Editing an antibody Fv against the phosphocarrier protein HPr

The starting design is an antibody Fv that sits across a largely helical face of HPr, with its heavy chain reaching over to a neighbouring strand and loop. All structures and binding outcomes here are model predictions, so experiments could show something different.

Target sequence: MKEVKAKVLAPEGLHARPAAVFVKTAQEFECEIEVRFGERSADAKSILSILSLGADHGACLVITADGVDEEQALEALTRVLTESTEGVLDSTREAGGSR

Starting design: VH: EVQLVESGGGLVKPGGSLKLSCAASGFTDNKALMSWVRQTPEKRLEWVAMINHDGSQKYYPDSVKGRFTISRDNAKNTLYLQMSSLRSEDTAMYYCARDSTTKGLAYWGQGTLVTVSA VL: DIQMTQSPASQSASLGESVTITCLASQTIYDFLAWYQQKPGKSPQLLIYAADNLVDGVPSRFSGSGSGTKFSFKISSLQAEDFVSYYCQQRASIVLTFGGGTKLEIK

A model of the two together, with the target as the first chain:
């Protein structure tokens, strides 16, 4: 089990496209992933649970992953919170540019 | 085998109250989002309430907000819907449903009928 | 709220034919769309999630497609048991909404 703290830098917060990208990214991993925002918690693979956090821009999250790919999951999810998701999940299905 | 069983439906006058129950069995955990969905006599499906795994977040559409309250008792594996100020347009078959994390409403009960008439 | 416009409201078809049902969303729902089947006297049953993924055990004659605002559900080679009702549901917002449904009737 691994855990990281991450700040939501997306201007929209963890809503709309950033939330969609976050959830789709989480679904690529086998490990269990939980996101906490204060006293609220959500399964990272559930779009409805993530939206229910109400995590706006600047929110400080705690992301916990437990499983074979936990480190890769935390790295990928932290990247989603700090990088632009513009164009991601559009009809082309290609990820937004490289780092 | 997983199962959801609703109860508590019946005939009630406008302005009345009714409490629905949904007993869950066969599930390995209590971490799912749970919903109430109703089906009107015209066969339209309407979502009417959702509750997260520990009951800390509850959501309603405007049509029932302030009149309906969802709750859960995870020790009893039971979901509830308290309905008040009932109207004729609340007449429907009420289903409880369990959300699958990545998919949707994967498990439904068989429903309980609520009829609101004078 | 996100409105889901499902069409047609009803469709007649013969055994072995194919049919397509459409759902239009009032704003992007990405691919967060589910399709349900409902047999008379039964509760809905999830068939397709995330627009195009079949639930395990669902026959391959069912398929879904689309993203953004326009989605299609297709049944190829219709069987007798397929002449029931179908609903789409968007899952991109906390306020969940269903399409109005499509009743499929045998000619």
């Amino acid at each position: 089990m691994k855990e990281v703290k991450a700040k939501v830098l997306a201007p929209e917060g963890l809503h709309a496209r950033p939330a969609a990208v976050f959830v789709k990214t989480a679904q690529e991993f086998e490990c269990e992933i939980e996101v906490r925002f204060g006293e609220r918690s959500a399964d990272a693979k559930s779009i409805l649970s993530i939206l229910s956090l109400g995590a706006d821009h600047g929110a400080c999250l705690v992301i916990t992953a437990d499983g074979v790919d936990e480190e890769q999951a935390l790295e990928a999810l932290t990247r989603v919170l700090t990088e632009s998701t513009e164009g991601v999940l559009d009809s082309t299905r290609e990820a937004g540019g490289s780092r | 085998e997983v199962q959801l069983v609703e109860s508590g439906g019946g005939l009630v006058k406008p302005g009345g109250s009714l409490k629905l129950s949904c007993a869950a069995s066969g599930f390995t955990d209590n971490k799912a989002l749970m919903s109430w969905v109703r089906q009107t006599p015209e066969k339209r499906l309407e979502w009417v309430a959702m509750i997260n795994h520990d009951g800390s977040q509850k959501y309603y559409p405007d049509s029932v907000k302030g009149r309906f309250t969802i709750s859960r008792d995870n020790a009893k594996n039971t979901l509830y819907l308290q309905m008040s100020s009932l109207r004729s347009e609340d007449t429907a078959m009420y289903y409880c449903a369990r959300d699958s994390t990545t998919k949707g409403l994967a498990y439904w009960g068989q429903g309980t009928l609520v009829t609101v008439s004078a | 709220d996100i409105q889901m416009t499902q069409s047609p409201a009803s469709q007649s078809a013969s055994l072995g034919e194919s049919v397509t049902i459409t759902c239009l969303a009032s704003q992007t729902i990405y691919d967060f769309l589910a399709w349900y089947q409902q047999k008379p006297g039964k509760s809905p049953q999830l068939l397709i999630y995330a627009a195009d993924n079949l639930v395990d055990g669902v026959p391959s004659r069912f398929s879904g497609s689309g993203s953004g605002t326009k989605f299609s559900f297709k049944i190829s080679s219709l069987q007798a048991e397929d002449f029931v009702s179908y609903y789409c549901q968007q899952r991109a917002s906390i306020v969940l909404t269903f399409g109005g449904g499509t009743k499929l009737e045998i000619k």

Numbering runs sequentially along each chain. Binder residues are labelled heavy or light, and all others belong to the target.

Target Leu48 lies among heavy Leu33, heavy Met50 and light Leu96. Light Tyr30, Asp31 and Phe32 cover the target helix bearing Arg17, Ala20 and Lys24. Heavy Thr101 and Thr102 rest against target Lys45, while heavy His53 and Tyr59 hydrogen bond to target Ser41 and Ser52, respectively. Each step edits the best design so far, called the incumbent.

Step 1 is heavy H53N, replacing the CDR-H2 histidine that hydrogen bonds to Ser41. Relative to the incumbent, it weakens the predicted association and is dropped. The asparagine only grazes Ser41 and the pose shifts, so the shorter side chain may not reach its partner in this setting.

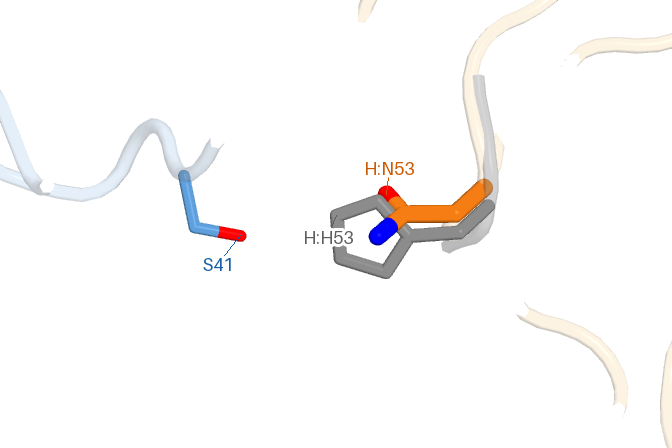
Heavy H53N beside target Ser41, with the old side chain gray, the new one orange and the target blue. These views use one predicted model apiece and draw its polar contacts as dashes; some don't hold up in repeat predictions, and the text doesn't count them.

Step 2 is light S93T, at a CDR-L3 serine that just brushes Leu48 and Leu51. The edit leaves predicted affinity about the same, and the incumbent stays. Threonine is equally peripheral, so its extra methyl probably has little to do.

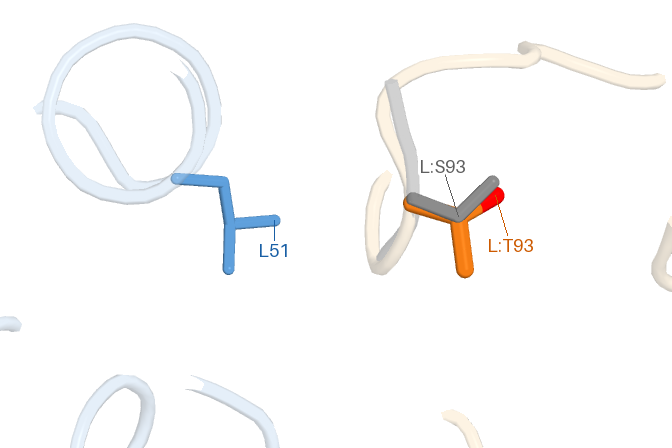
Light S93T beside target Leu51.

Step 3 is heavy Q57Y, at a CDR-H2 glutamine in faint contact with Arg40 and Ser52. If we introduce it, the model gives much looser binding, so glutamine stays. Tyrosine lies against His15 and Ala16 in a different pose, suggesting that the ring favors a poorer arrangement of the whole Fv.

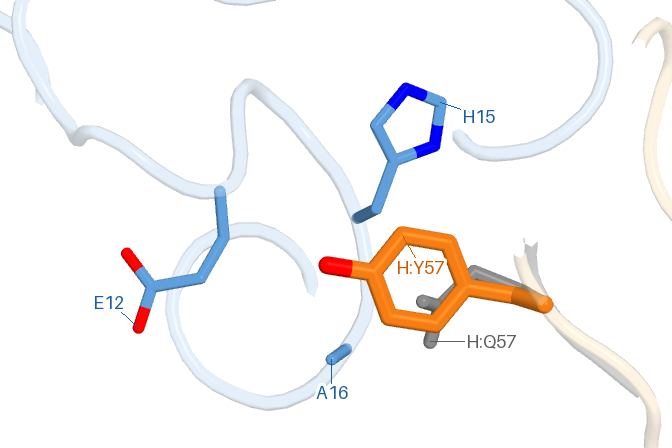
Heavy Q57Y with target Glu12, His15 and Ala16, the old binder laid onto the new pose.

Step 4 is heavy L33K, replacing a CDR-H1 leucine that rests on Leu48. The bottom line is far poorer predicted binding, and the edit is discarded. The model cannot place this variant reliably. A likely cause is the cost of burying a charge against a hydrophobic side chain.

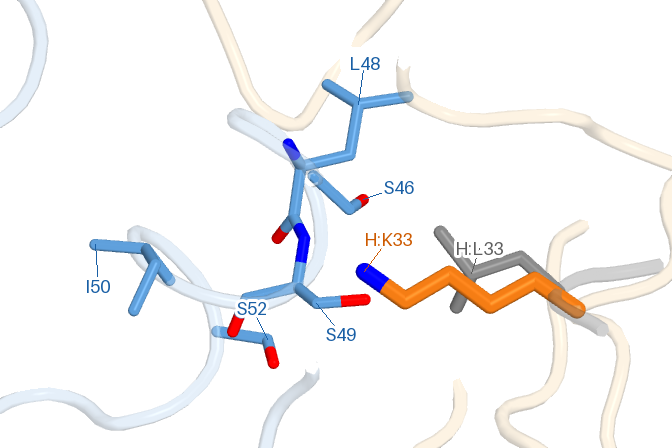
Heavy L33K laid onto the earlier pose, near target Ser46, Leu48, Ser49 and Ser52.

Step 5 is heavy T102P + light R91Y. The CDR-H3 threonine touches Gln27 and Lys45, while the CDR-L3 arginine hardly reaches Ile47 and Leu48. Predicted affinity improves over the incumbent, and both edits carry forward. Proline keeps the Gln27 contact, and tyrosine settles against Ile47 and Leu48. New hydrogen bonds join heavy Gln57 to Arg40, heavy Asp99 to Ser46 and heavy Thr101 to Asp43. An aromatic ring plausibly suits this hydrophobic patch better than arginine, and proline may steady its loop, but the credit cannot be divided.

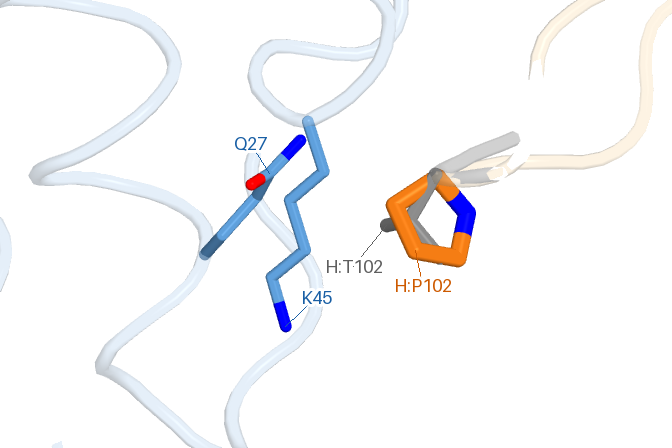
Heavy T102P with target Gln27 and Lys45.

Step 6 is heavy L105F + light F32P. The CDR-H3 leucine skims Leu48, and the CDR-L1 phenylalanine covers Ala20, Lys24 and Ile47. Relative to the incumbent, the pair greatly weakens the modelled association and is rejected. No dependable pose emerges. Proline removes a broad contact surface and may distort the loop, while the new phenylalanine could crowd the centre.

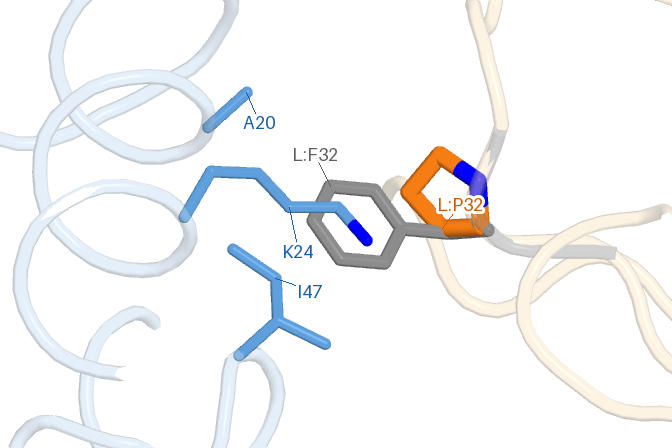
Light F32P laid onto the earlier pose, with target Ala20, Lys24 and Ile47.

Step 7 is heavy D54R + heavy Y59H, both in CDR-H2. The aspartate scarcely meets Glu39, while the tyrosine leans on Ser52 and hydrogen bonds to its backbone. The pair compromises predicted affinity and is set aside. Arginine bonds to Ser41, and histidine still touches Ser52, but the backbone bond now comes from heavy Gln57. These replacements may be worth less than the tyrosine's original interaction, though either edit could be responsible.

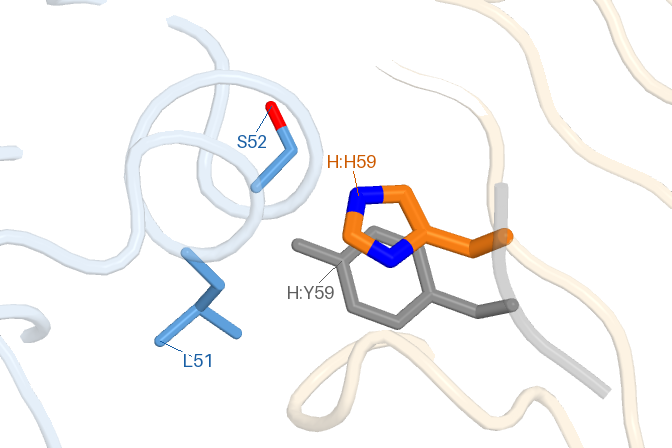
Heavy Y59H with target Leu51 and Ser52.

Step 8 is heavy M50F + heavy S56Y, where the methionine contacts Leu48 and the serine lies at the fringe of Arg40. With both introduced, we see looser computed binding, and the incumbent holds. Phenylalanine meets Ser52 instead of Leu48, and tyrosine merely brushes Glu39. Some packing appears elsewhere, but the hydrogen bonds gained in step 5 vanish, suggesting that the added CDR-H2 bulk disturbs the polar fit.

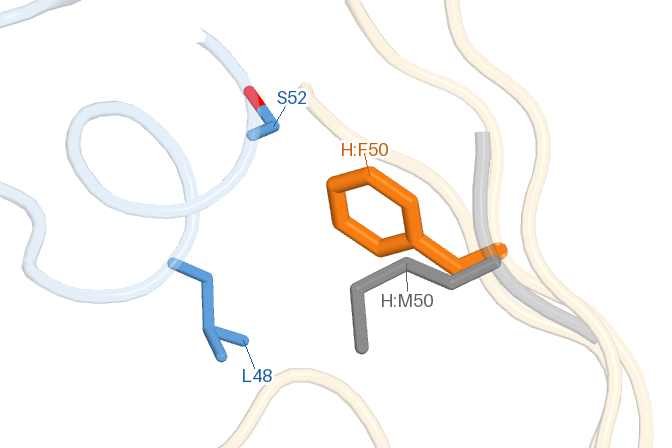
Heavy M50F with target Leu48 and Ser52.

Step 9 is heavy P102E, replacing the proline that sits against Gln27. The upshot is much poorer predicted binding, so proline remains. Glutamate touches Gln27 and Lys45 without forming a salt bridge, and heavy Gln57 loses its bond to Arg40, although heavy Leu33 picks up Ser49. A more flexible loop carrying an unpaired charge could explain the drop.

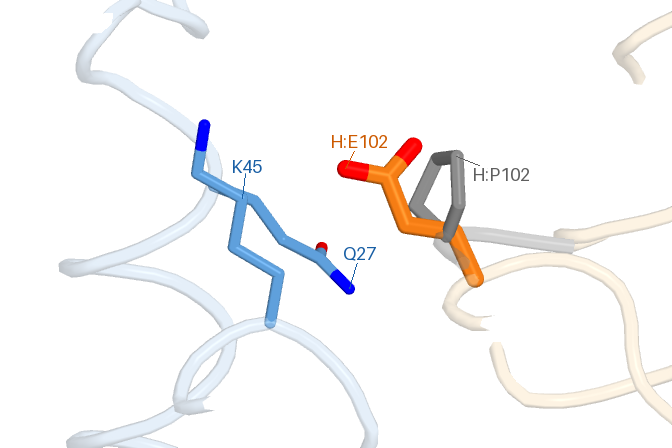
Heavy P102E with target Gln27 and Lys45.

Step 10 is light D31E, lengthening the CDR-L1 acid that forms a salt bridge with Lys24. The affinity prediction is a decline from the incumbent, and aspartate stays. Glutamate keeps the bridge and lies along Lys24, but light Phe32 loses its contact with that lysine. The longer side chain seems to compete with its neighbour.

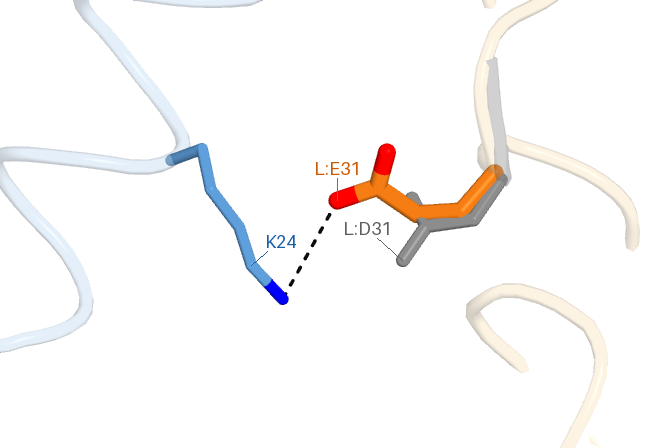
Light D31E with target Lys24.

Step 11 is heavy T101S, at the CDR-H3 threonine that hydrogen bonds to Asp43 and presses against Asp43, Lys45 and Ser46. Relative to the incumbent, it strengthens the predicted association and is kept. Serine preserves the hydrogen bond and the Lys45 and Ser46 contacts, giving up only the packing against Asp43. The hydroxyl appears to be the useful part, and the methyl may have crowded the carboxylate.

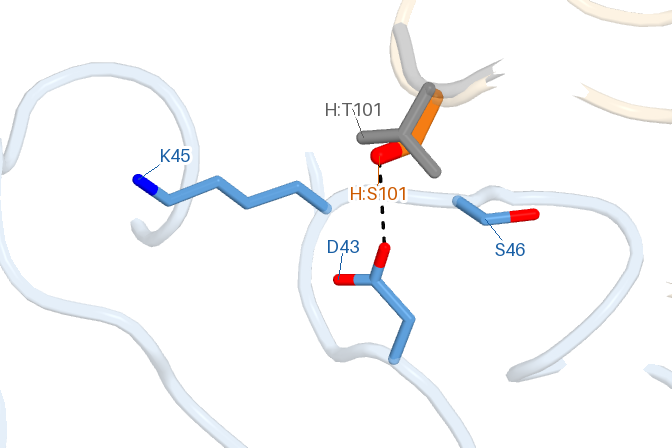
Heavy T101S with target Asp43, Lys45 and Ser46.

Step 12 is heavy S56R + light Y30S. The serine only skirts Arg40, whereas the tyrosine spans Ala16, Arg17, Ala20 and Leu89 and bonds to the Arg17 backbone. The pair severely compromises modelled affinity and is dropped. Arginine gains a salt bridge and backbone hydrogen bond with Glu39, but light Ser30 retains just a glancing contact with Ala20. Among other rearrangements, heavy His53 loses a bond to the Ser41 backbone. Removing the ring probably outweighs the new charge pair, though neither edit is tested alone.

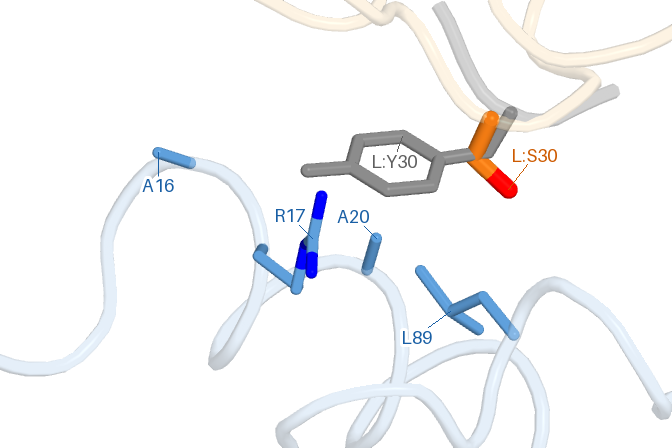
Light Y30S with target Ala16, Arg17, Ala20 and Leu89.

Step 13 is heavy H53N again, with the histidine now bonding to both the backbone and side chain of Ser41. If we introduce it here, we get tighter predicted binding and a new incumbent. Asparagine makes the same bonds, so the contacts do not explain the gain. The same edit hurt in step 1, and the edits adopted since may have positioned the loop so that a shorter side chain reaches.

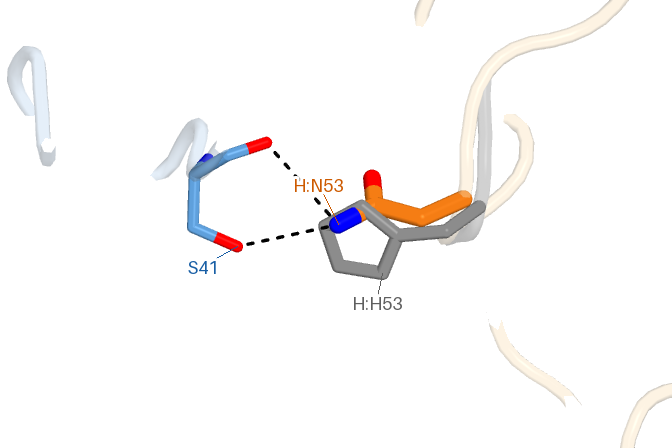
Heavy H53N with target Ser41.

Step 14 is heavy Y59Q + light L96F, changing the tyrosine on Ser52 and the CDR-L3 leucine on Leu48. The bottom line is poorer computed binding, and neither edit is kept. Glutamine finds no stable contact, phenylalanine hardly engages Leu48, and heavy Gln57 loses its Arg40 bond, though light Ile94 now reaches Leu48. Together with step 7, this suggests that heavy Tyr59 matters, without isolating it.

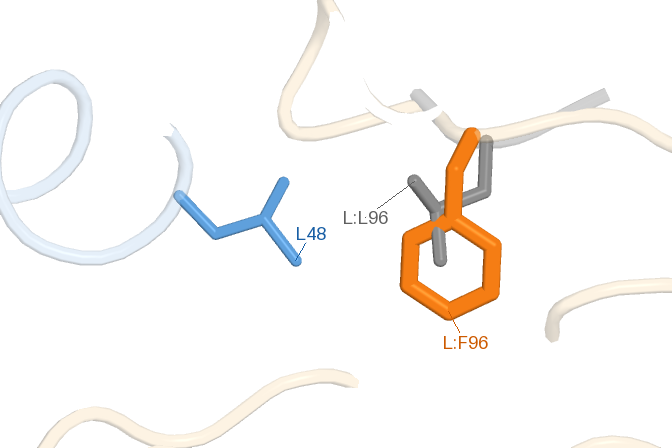
Light L96F with target Leu48.

Step 15 is light L96V, shortening that same leucine against Leu48. Predicted affinity shows no real departure from the incumbent, which stays. Valine largely withdraws from Leu48 while heavy Leu105 takes up contact with it, which probably compensates.

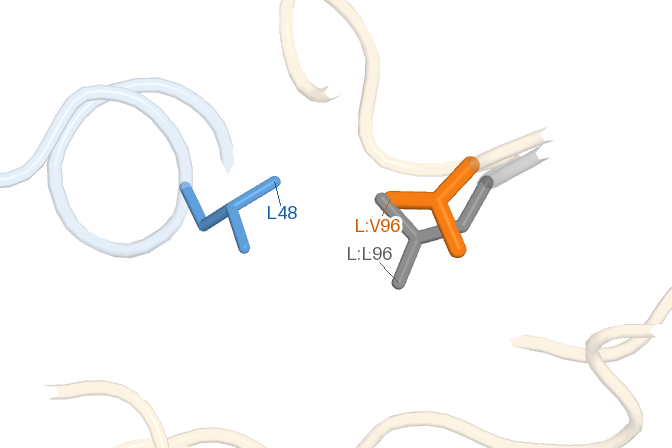
Light L96V with target Leu48.

Step 16 is heavy S101Y, replacing the serine that bonds to Asp43 and touches Lys45 and Ser46. Relative to the incumbent, it sharply weakens the predicted association, so serine stays. Tyrosine contacts Gln27, Lys45 and Ser46 but lacks the Asp43 bond. Heavy Pro102 also loses Gln27, and light Tyr30 loses Ala16. With serine ahead of both threonine and tyrosine, this site seems to need a hydroxyl on very little bulk.

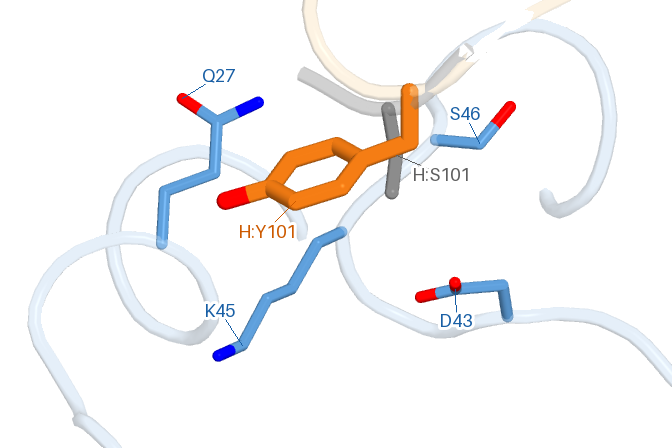
Heavy S101Y with target Gln27, Asp43, Lys45 and Ser46.

Step 17 is light Y30E + light D31W. The tyrosine covers Ala16, Arg17, Ala20 and Leu89, and the aspartate by now forms salt bridges with Lys24 and Arg93. The pair badly compromises expected affinity and is rejected. Glutamate pairs with Arg17 and tryptophan spreads over Ala20, Lys24, Leu89 and Arg93. However, the original bridges and the Arg17 backbone bond disappear, and light Phe32 comes away from Val23 and Lys24. The surface apparently cares which position holds the ring and which holds the acid.

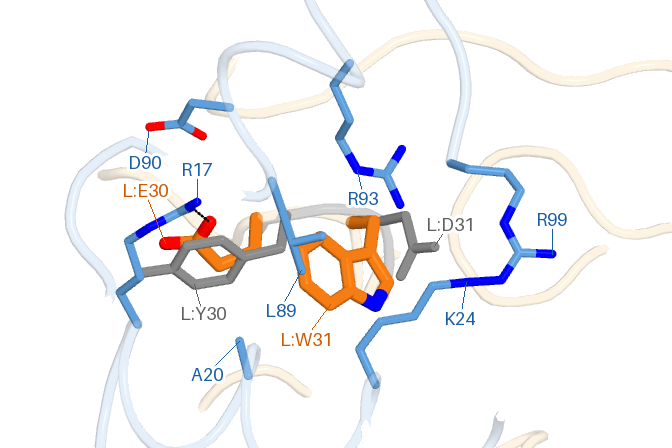
Light Y30E + light D31W with target Arg17, Ala20, Lys24, Leu89 and Arg93.

The best design overall is the incumbent from step 13, carrying heavy H53N + heavy T101S + heavy T102P + light R91Y. It is predicted to bind far better than the start, and its interface is modelled with confidence.

Final design: VH: EVQLVESGGGLVKPGGSLKLSCAASGFTDNKALMSWVRQTPEKRLEWVAMINNDGSQKYYPDSVKGRFTISRDNAKNTLYLQMSSLRSEDTAMYYCARDSSPKGLAYWGQGTLVTVSA VL: DIQMTQSPASQSASLGESVTITCLASQTIYDFLAWYQQKPGKSPQLLIYAADNLVDGVPSRFSGSGSGTKFSFKISSLQAEDFVSYYCQQYASIVLTFGGGTKLEIK

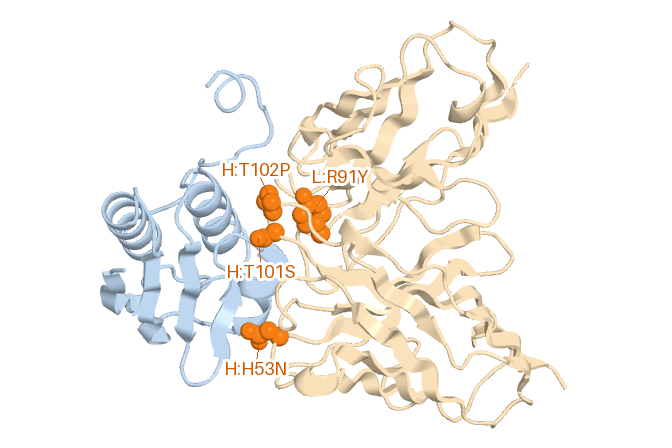
The final complex, with the target pale blue, the binder pale orange and side chains that differ from the start as orange spheres.

Against this target, the predictions favor a hydrophobic surround for Ile47 and Leu48, supplied by heavy Leu33, light Phe32, light Tyr91 and light Leu96, where valine is also tolerated. Along the Arg17 to Lys24 helix, they favor aromatic rings at light 30 and 32, with a short acid at light 31 pairing with Lys24 and Arg93. Light Asp52 also pairs with Arg93.

On the polar side, they favor compact hydrogen bonding groups: heavy Asn53 for Ser41, heavy Ser101 for Asp43 and heavy Asp99 for Ser46. The asparagine helps only once the other adopted edits are present. Heavy Gln57 on Arg40, heavy Tyr59 on Ser52 and heavy Pro102 on Gln27 round out the fit. The predictions argue against charge at heavy 33, an acid at heavy 102, added aromatic bulk in CDR-H2 or at heavy 101, and giving up the light chain's rings, even when a new salt bridge comes in exchange.